# Fitting an antibody to a tautomerase surface of mixed charge

How do you grip a surface where acids, bases, exposed backbone and greasy side chains lie close together? A charge that suits one neighbor can repel another, and a hydrophobic group can cover a polar one that needs a partner. That is the problem posed by our target, a tautomerase cis-CaaD-like domain-containing protein from the Terrabacteria group.

Target sequence: MPYYQFTVPTGGATLQHKREIAAAVTKVHSEVTGAPAAYVHCSFAEVPAGSIFVAGEPVDGPRMVGLIRDGRSAEVRGRLIHGIADAWCGLTGDAKESLAIFLHEVPGANVMEDGVILPESADDPGAVH

Starting antibody Fv: VH: QVQLVQSGAEVKKPGASVKVSCKASGYTFIVDAINWVRQAPGQGLEWMGLIIPRNGNTNYAQKLQGRVTMTTDTSTSTAYMELRSLRSDDTAVYYCARQTEDGRDDYWGQGTLVTVSS VL: DIQMTQSPSSLSASVGDRVTITCKASQNIGYALGWYQQKPGKAPKRLIYSADNLQSGVPSRFSGSGSGTEFTLTISNLQPEDFATYYCQQSVGSSWTFGQGTKLEIK

A model of the two together, with the target as the first chain:
């Protein structure tokens, strides 16, 4: 955990930079949160041009949904959003206004990785096992 | 509670190997990373590398590439660090440190003194 | 490799004082900086992660600030238990580099 899923129109610059964007998002996440880079998932879903709508009209800009651990502060979430947008736009040349980023917090009990349900984060020394 | 209990002090000769153990309890061992850090007498902290118990992936400090191996035994919740071709400047206290998957917490073992003397 | 330079290397202060320790990275590390406290014969203890996030159970008199290349640890209302060695630590790319340490001594 986390999981960053990109929905990207065919012919968009995001698809030409998948490896670089995945690497940059991984770097931003680990720097902002302190989490090991090895836990960061990224995926890219290509959709036909004209498949993304805003106000009932087609748009060309890609979207991203990020699933992150719950309990991070608003400041940390803001740093993630801004850092990902900056790195993403820096690689594609897209304007930030053409993108949308949606973060969703997920409890550990709703995540399985490598066959293991994640524990909830707990503050030590008051953690209950 | 979370505990990381390391193996006892060791005295080694140059050219030998040492394997330090770090037994974890009080959390789900395979979820979190284990880092190894050493501290020579009177010196600062030096990161040696990490292991992800879930998949065995490692990342070693470049200075130690070729001399260090980190492993885990998930059935005993134990991490291991082996340092080969020991030199006198490898004399240090060796720590294991749990880094939580979400990055919000860490926990350190008590340290293991390894003395390398001829 | 990223180099971390702390200043000062040592300082003396009295109980009740406010002290600051600075850490400079050789390149931009964003927020990827931790602060550790170590007492003689003990393992290090992390006080702050990601530049300014206080560890649970750490007193609010500790605070971190900064981003990019320059970072500060501030200890307000210094207590007897705060006399220790302090290390900054960068965590970019899942590798760690520690500063050389700052020894805080009682005056």
């Amino acid at each position: 955990m986390p999981y960053y899923q990109f929905t990207v129109p065919t012919g968009g610059a995001t698809l030409q930079h998948k490896r670089e964007i995945a690497a940059a998002v991984t770097k931003v996440h680990s720097e902002v949160t302190g989490a090991p880079a090895a836990y960061v998932h990224c995926s890219f879903a290509e959709v036909p041009a004209g498949s993304i709508f805003v106000a009932g009209e087609p748009v060309d800009g890609p979207r991203m949904v990020g699933l992150i651990r719950d309990g991070r502060s608003a400041e940390v979430r803001g740093r993630l959003i801004h850092g990902i947008a900056d790195a993403w736009c820096g690689l594609t040349g897209d304007a930030k206004e053409s993108l949308a980023i949606f973060l969703h917090e997920v409890p550990g009990a709703n995540v399985m990785e490598d066959g293991v349900i994640l524990p909830e984060s707990a503050d030590d020394p008051g953690a209950v096992h | 509670q979370v505990q990381l209990v390391q193996s006892g002090a060791e005295v080694k000769k140059p050219g030998a190997s040492v394997k330090v153990s770090c037994k974890a309890s009080g959390y789900t061992f395979i979820v979190d990373a284990i880092n190894w850090v050493r501290q020579a007498p009177g010196q600062g902290l030096e990161w040696m590398g990490l292991i992800i118990p879930r998949n065995g992936n490692t990342n070693y400090a470049q200075k130690l590439q070729g001399r260090v191996t980190m492993t885990t035994d998930t059935s005993t919740s134990t991490a291991y660090m082996e340092l080969r071709s020991l030199r006198s400047d490898d004399t240090a206290v060796y720590y294991c440190a749990r880094q939580t998957e979400d990055g919000r917490d860490d926990y350190w073992g008590q340290g293991t003194l390894v003395t390398v003397s001829s | 490799d990223i180099q971390m330079t702390q200043s000062p290397s040592s300082l003396s202060a009295s109980v009740g004082d406010r002290v600051t320790i600075t850490c400079k990275a050789s390149q931009n590390i964003g927020y990827a900086l931790g602060w550790y406290q170590q007492k003689p014969g003990k393992a290090p203890k992390r006080l702050i992660y990601s530049a300014d996030n206080l560890q649970s159970g750490v007193p609010s008199r500790f605070s971190g600030s900064g981003s990019g290349t320059e970072f500060t640890l501030t200890i307000s209302n210094l207590q007897p238990e705060d006399f220790a060695t302090y290390y900054c630590q960068q965590s970019v790319g899942s590798s760690w580099t520690f500063g050389q340490g700052t020894k805080l001594e009682i005056k």

Every structure and outcome here is computed, not measured. H: and L: mark the antibody's heavy and light chains, and unprefixed residues belong to the target. Numbering runs sequentially along each chain. Each trial modifies the incumbent, the best design so far.

## Trial 1

Q: H:E101 touches Y39 and pairs with R69, but lies near acidic E113. H:G103 grazes T33 to A35. H:R104 hydrogen-bonds to D70, G71 and S121, close to positive R72. Should H:E101->R + H:G103->N + H:R104->F go into the affinity-maturation round?

A: Yes; predicted binding rises, and all three carry forward. H:R101 forms salt bridges with E113 and D114, while H:D102 takes over R69. H:N103 bonds to the T33 backbone, and H:F104 lies against D70 to R72 and S121. Removing two like-charge encounters probably helps, though the credit cannot be divided.

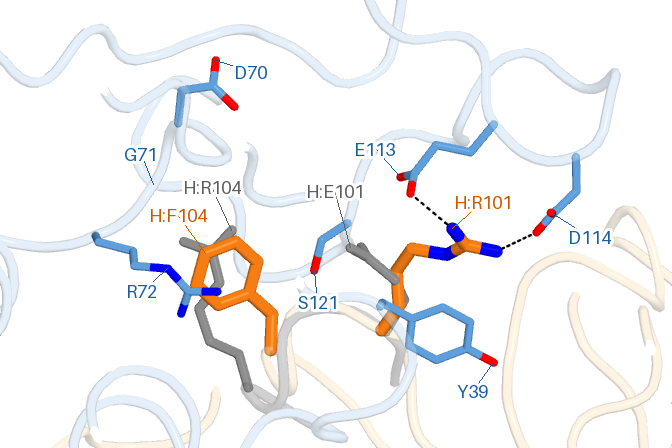
H:R104->F and H:E101->R near Y39, R72, E113 and D114, with old side chains gray, new ones orange and target residues blue. Dashes in these pictures mark polar contacts in a single prediction; the text goes by what most predictions agree on, which may be fewer bonds.

## Trial 2

Q: H:I30 rests on V116. Does H:I30->N strengthen or weaken the complex?

A: It weakens the modelled complex. Asparagine hardly reaches V116, and H:I52 loses A38. A polar amide is likely a poor partner for valine.

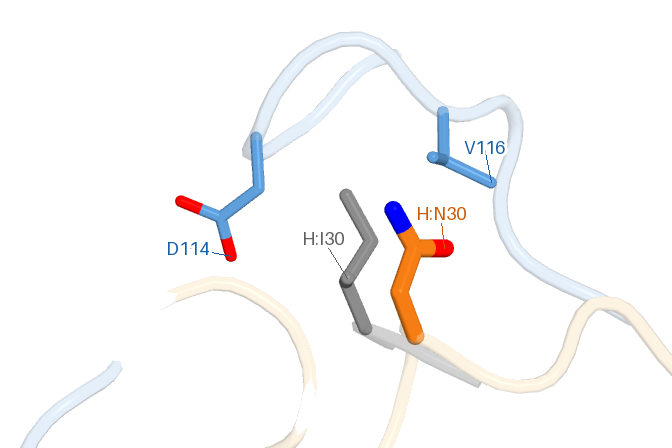
H:I30->N beside D114 and V116.

## Trial 3

Q: L:Y31 leans on V32 and R79 and shares a backbone hydrogen bond with E31. What does L:Y31->D do to binding?

A: Predicted binding weakens. Aspartate keeps the backbone bond and gains a salt bridge to R79, but loses V32. The ring's broad surface seems worth more than the ion pair.

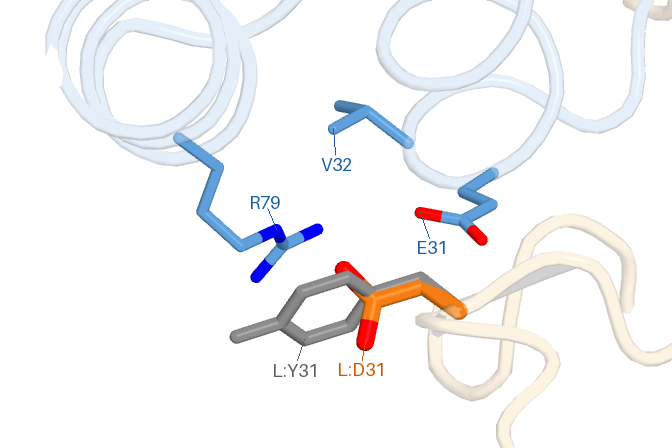
L:Y31->D with E31, V32 and R79.

## Trial 4

Q: H:R54 forms a salt bridge with D114. Does the H:R54->K variant retain less affinity than the incumbent?

A: No, it is predicted to hold more, and becomes the incumbent. Lysine keeps the bridge and adds contact with Y39, although H:V31 loses V116. Its slimmer tip may fit better between the acid and the ring.

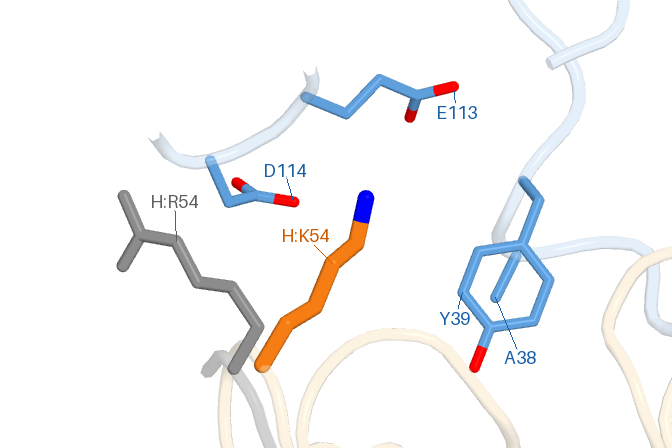
H:R54->K near Y39, E113 and D114.

## Trial 5

Q: L:V92 touches E31, and L:S94 only brushes A37. Should L:V92->L + L:S94->D go into the maturation round?

A: Yes; the pair is expected to boost binding and is kept. Leucine covers both S30 and E31, while aspartate hydrogen-bonds to the backbone of A37 and A38. Longer reach and a good acceptor for backbone NH groups could each contribute.

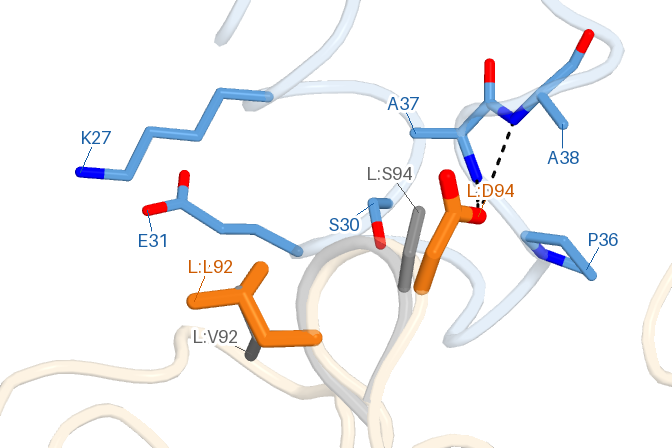
L:V92->L and L:S94->D near S30, E31, A37 and A38.

## Trial 6

Q: H:K54 engages Y39 and D114, L:A32 sits against E31, and L:L92 covers S30 and E31. Does H:K54->W + L:A32->Y + L:L92->N strengthen or weaken the complex?

A: It weakens the predicted complex drastically. No reliable binding arrangement emerges, so contacts cannot explain the result. Tryptophan cannot form the salt bridge and tyrosine may crowd E31, but these are guesses.

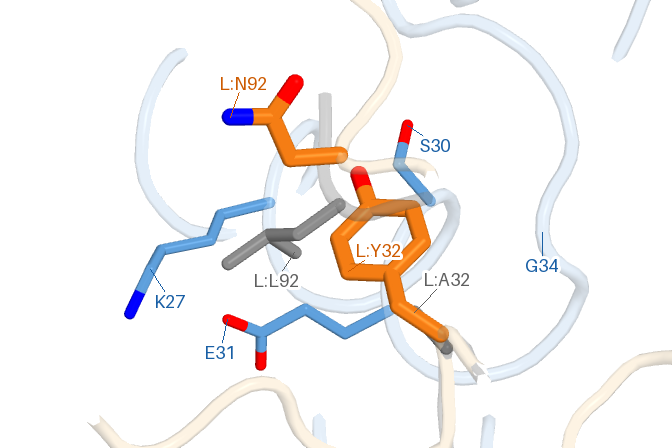
L:A32->Y and L:L92->N near S30, E31 and G34.

## Trial 7

Q: H:I52 contacts A38 and Y39, while H:R101 lies on Y39 and L118 and pairs with E113. What does H:I52->L + H:R101->Y do to binding?

A: Computed binding falls. Leucine keeps both contacts. Tyrosine retains Y39 and L118, reaches M1 and hydrogen-bonds to R69, but the E113 bridge goes, as does H:D32's backbone bond to Y39. The missing charge is a plausible cause, though not an isolated one.

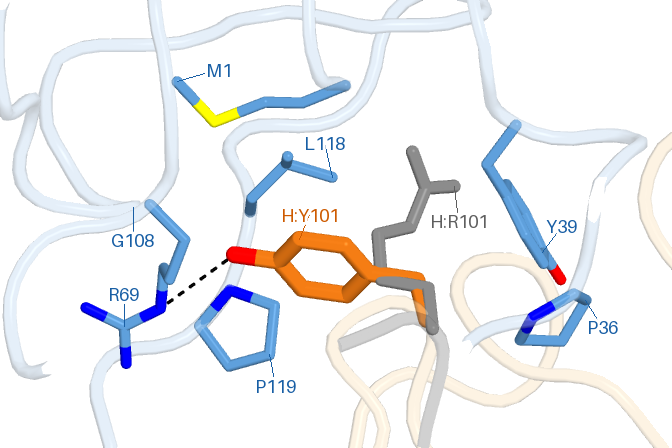
H:R101->Y among M1, Y39, R69 and L118.

## Trial 8

Q: H:Y107 has no lasting target contact, and L:D94 bonds to the A37 and A38 backbone. Does H:Y107->F + L:D94->K retain less affinity than the incumbent?

A: Yes, less is predicted. Phenylalanine also stays clear of the target, and lysine just skims A37. Lysine's side chain cannot accept aspartate's hydrogen bonds, making it the likelier cause.

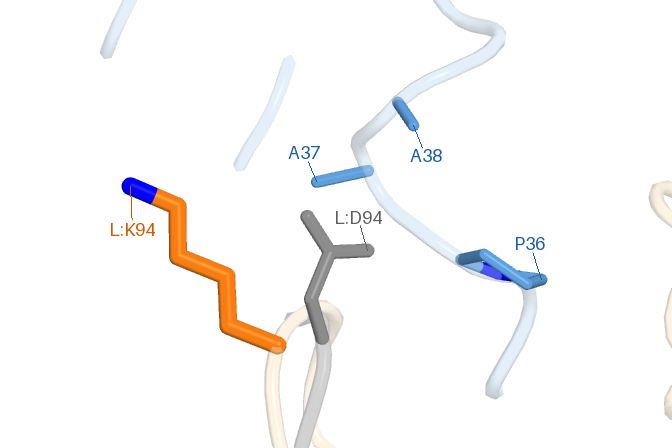
L:D94->K beside P36, A37 and A38.

## Trial 9

Q: H:Y27 makes no consistent target contact, and L:L92 covers S30 and E31. Should H:Y27->S + L:L92->Y go into the maturation round?

A: No; the pair undermines modelled binding. The new tyrosine trades S30 for K27. Serine gains no partner, while nearby H:T28 loses V116 and H:V31 loses L118 and P119. H:Y27 may support its loop from behind.

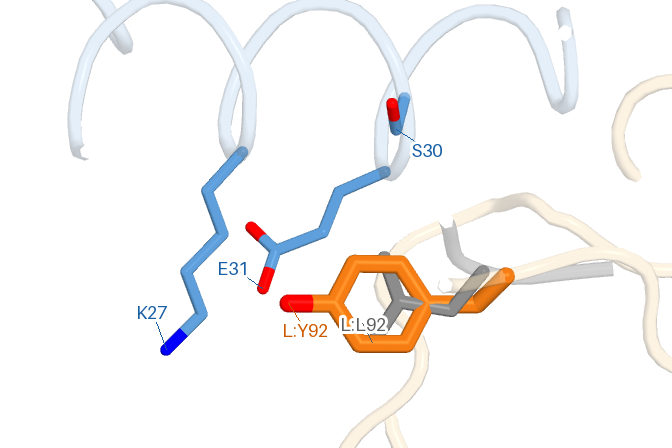
L:L92->Y with K27, S30 and E31.

## Trial 10

Q: H:Y27 stays off the target, while L:Y31 leans on V32 and R79. Does H:Y27->L + L:Y31->Q strengthen or weaken the complex?

A: The prediction is much weaker. Glutamine hydrogen-bonds to R79 but gives up the ring's packing. Leucine finds no partner, and heavy-chain contacts with L118, Y39 and A38 drop away. Both chains may pay a price.

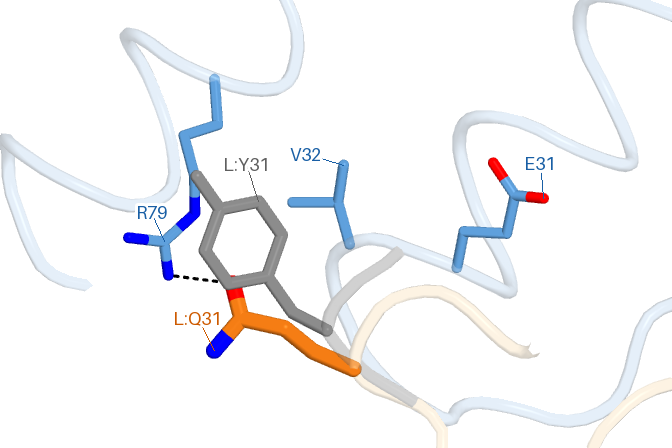
L:Y31->Q with E31, V32 and R79.

## Trial 11

Q: H:F104 lies against G71, R72 and S121. What does H:F104->N do to binding?

A: It lowers predicted binding. Asparagine hydrogen-bonds to S121 but loses the packing, and light-chain bonds to S30 and A38 disappear. A new H:D102 bridge to R72 does not compensate. This patch appears to favor a broad, flat side chain.

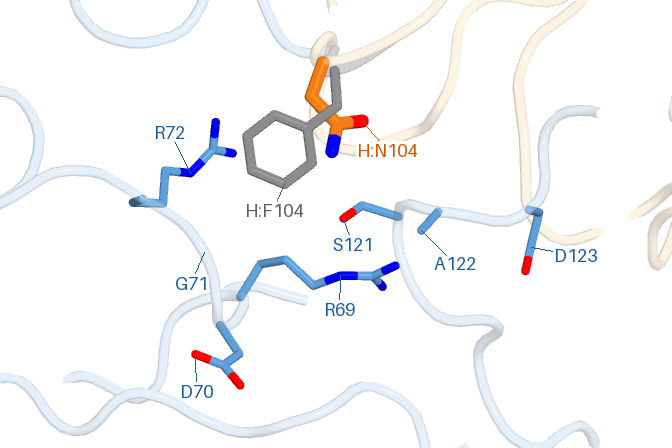
H:F104->N near G71, R72 and S121.

## Trial 12

Q: H:R101 pairs with E113 and touches Y39 and L118, while H:D105 has no stable target contact. Does H:R101->E + H:D105->S retain less affinity than the incumbent?

A: Yes, it is expected to retain less. Glutamate keeps the packing and bonds to the M1 backbone, but faces E113 with a like charge. Serine engages nothing, so attraction turned to repulsion is the simplest explanation.

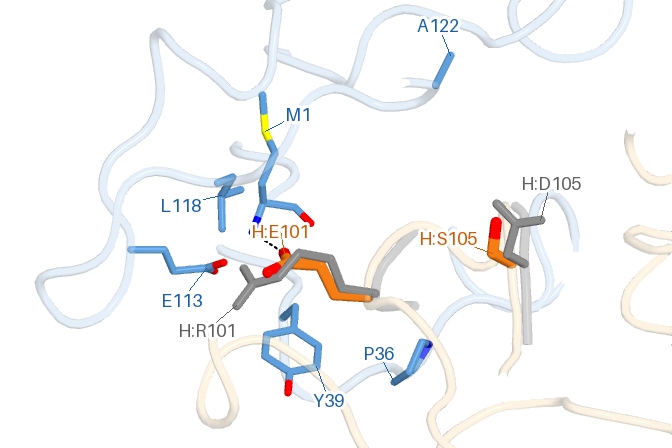
H:R101->E and H:D105->S near M1, Y39, E113 and L118.

## Trial 13

Q: The incumbent's H:F104 still covers G71, R72 and S121. Should H:F104->S go into the maturation round?

A: No; computed binding drops. Serine only grazes R69 and S121 to D123, and the same light-chain bonds vanish as with asparagine. The ring may help seat the whole antibody.

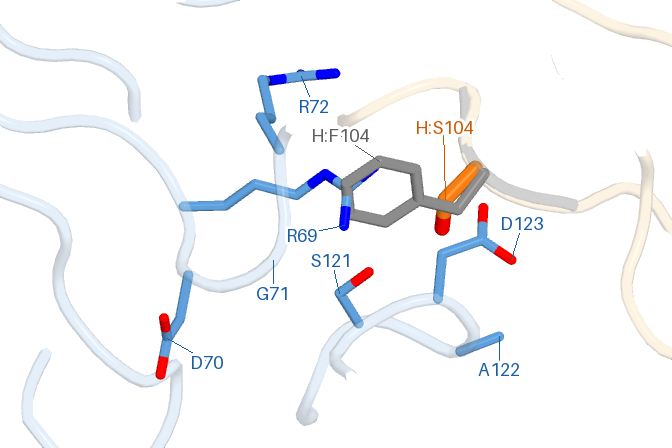
H:F104->S near R69, G71, R72 and S121.

## Trial 14

Q: H:I30 touches V116, H:I52 touches A38 and Y39, and L:L92 touches S30 and E31. Does H:I30->A + H:I52->L + L:L92->N strengthen or weaken the complex?

A: It weakens it in the model. Alanine loses V116, leucine keeps only A38, and asparagine makes just glancing contact. Packing thins at all three sites, so the cost may be shared.

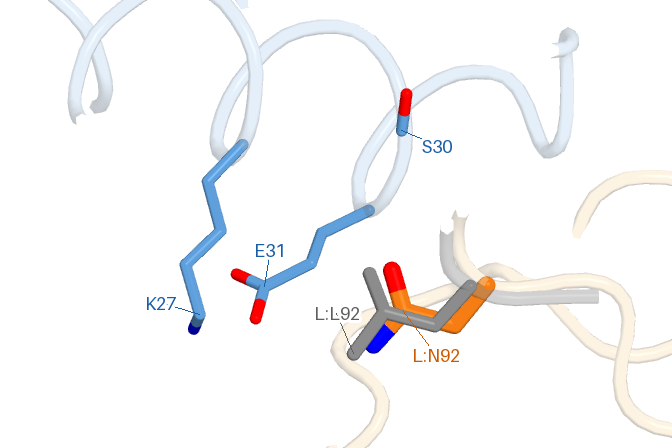
L:L92->N beside K27, S30 and E31.

## Trial 15

Q: H:Y27 and H:Y107 make no regular target contact, while H:R101 engages Y39, L118 and E113. What does H:Y27->S + H:R101->P + H:Y107->N do to binding?

A: Predicted binding falls sharply. Proline keeps only Y39, the other two still touch nothing, and H:A33 loses its backbone bond to Y39. Altered loop shapes may compound the lost salt bridge.

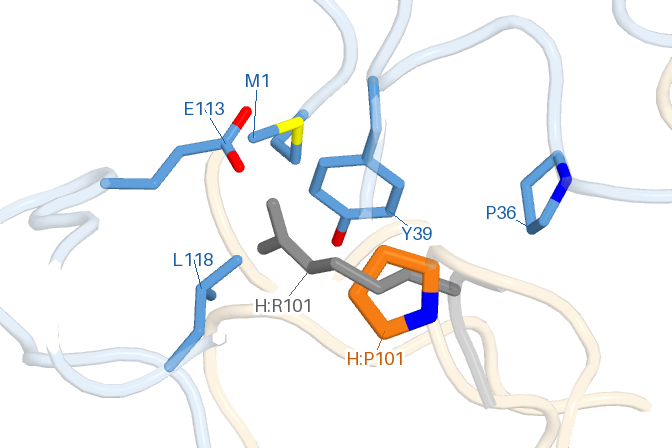
H:R101->P with Y39, E113 and L118.

## Trial 16

Q: H:D32 and H:A33 both bond to Y39 through their backbones, and L:Y31 leans on V32 and R79. Does H:D32->I + H:A33->F + L:Y31->Q retain less affinity than the incumbent?

A: Yes, far less by prediction. Both bonds to Y39 vanish, though H:V31 gains one. Phenylalanine presses on P36, A38 and Y39, apparently displacing H:I52. Glutamine keeps its position's contacts and adds a bond to R79, so the heavy-chain disruption looks more suspect.

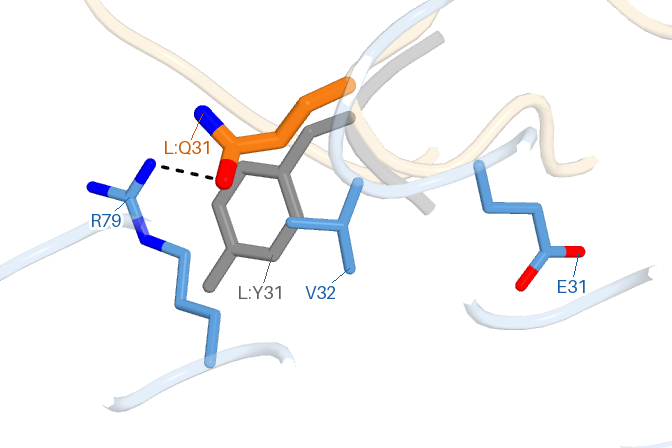
L:Y31->Q against E31, V32 and R79.

## What this target wants

The best design comes from trial 5 and is predicted to bind far better than the start, with a confidently modelled interface. It carries H:R54->K + H:E101->R + H:G103->N + H:R104->F + L:V92->L + L:S94->D.

Final sequence: VH: QVQLVQSGAEVKKPGASVKVSCKASGYTFIVDAINWVRQAPGQGLEWMGLIIPKNGNTNYAQKLQGRVTMTTDTSTSTAYMELRSLRSDDTAVYYCARQTRDNFDDYWGQGTLVTVSS VL: DIQMTQSPSSLSASVGDRVTITCKASQNIGYALGWYQQKPGKAPKRLIYSADNLQSGVPSRFSGSGSGTEFTLTISNLQPEDFATYYCQQSLGDSWTFGQGTKLEIK

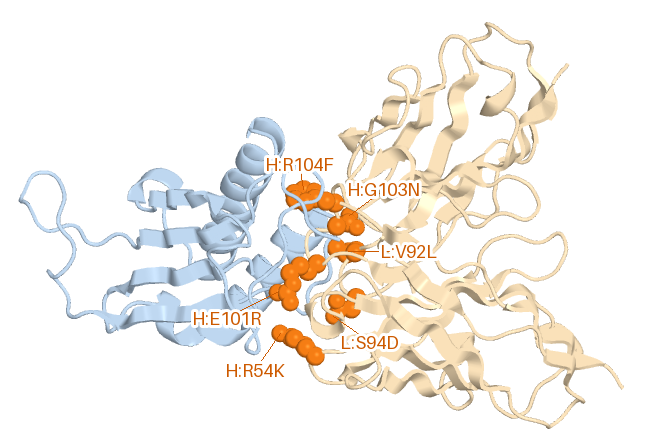
The final complex, with the target pale blue, the antibody pale orange and changed side chains as orange spheres.

The predictions favor positive charge facing the acidic loop: lysine at H:54 for D114 and arginine at H:101 for E113, both also touching Y39. Acids at H:102 and L:52 pair with R69 and R79, though neither position was varied.

Single substitutions give the clearest support for packing: an aromatic ring at H:104 over G71, R72 and S121, another at L:31 over V32 and R79, and a hydrophobe at H:30 against V116. Combined trials suggest keeping isoleucine at H:52 and leucine at L:92.

The target's exposed backbone appears to suit hydrogen-bonding side chains, with H:N103 at T33, H:Q99 at G34 and L:D94 at A37 and A38.

The models discourage trading those rings for small polar groups, even when a new bond forms. More tentatively, they argue against removing the positive charges, putting lysine at L:94, adding bulk at H:33 or L:32, or assuming that H:Y27 is dispensable because it lacks a steady target contact.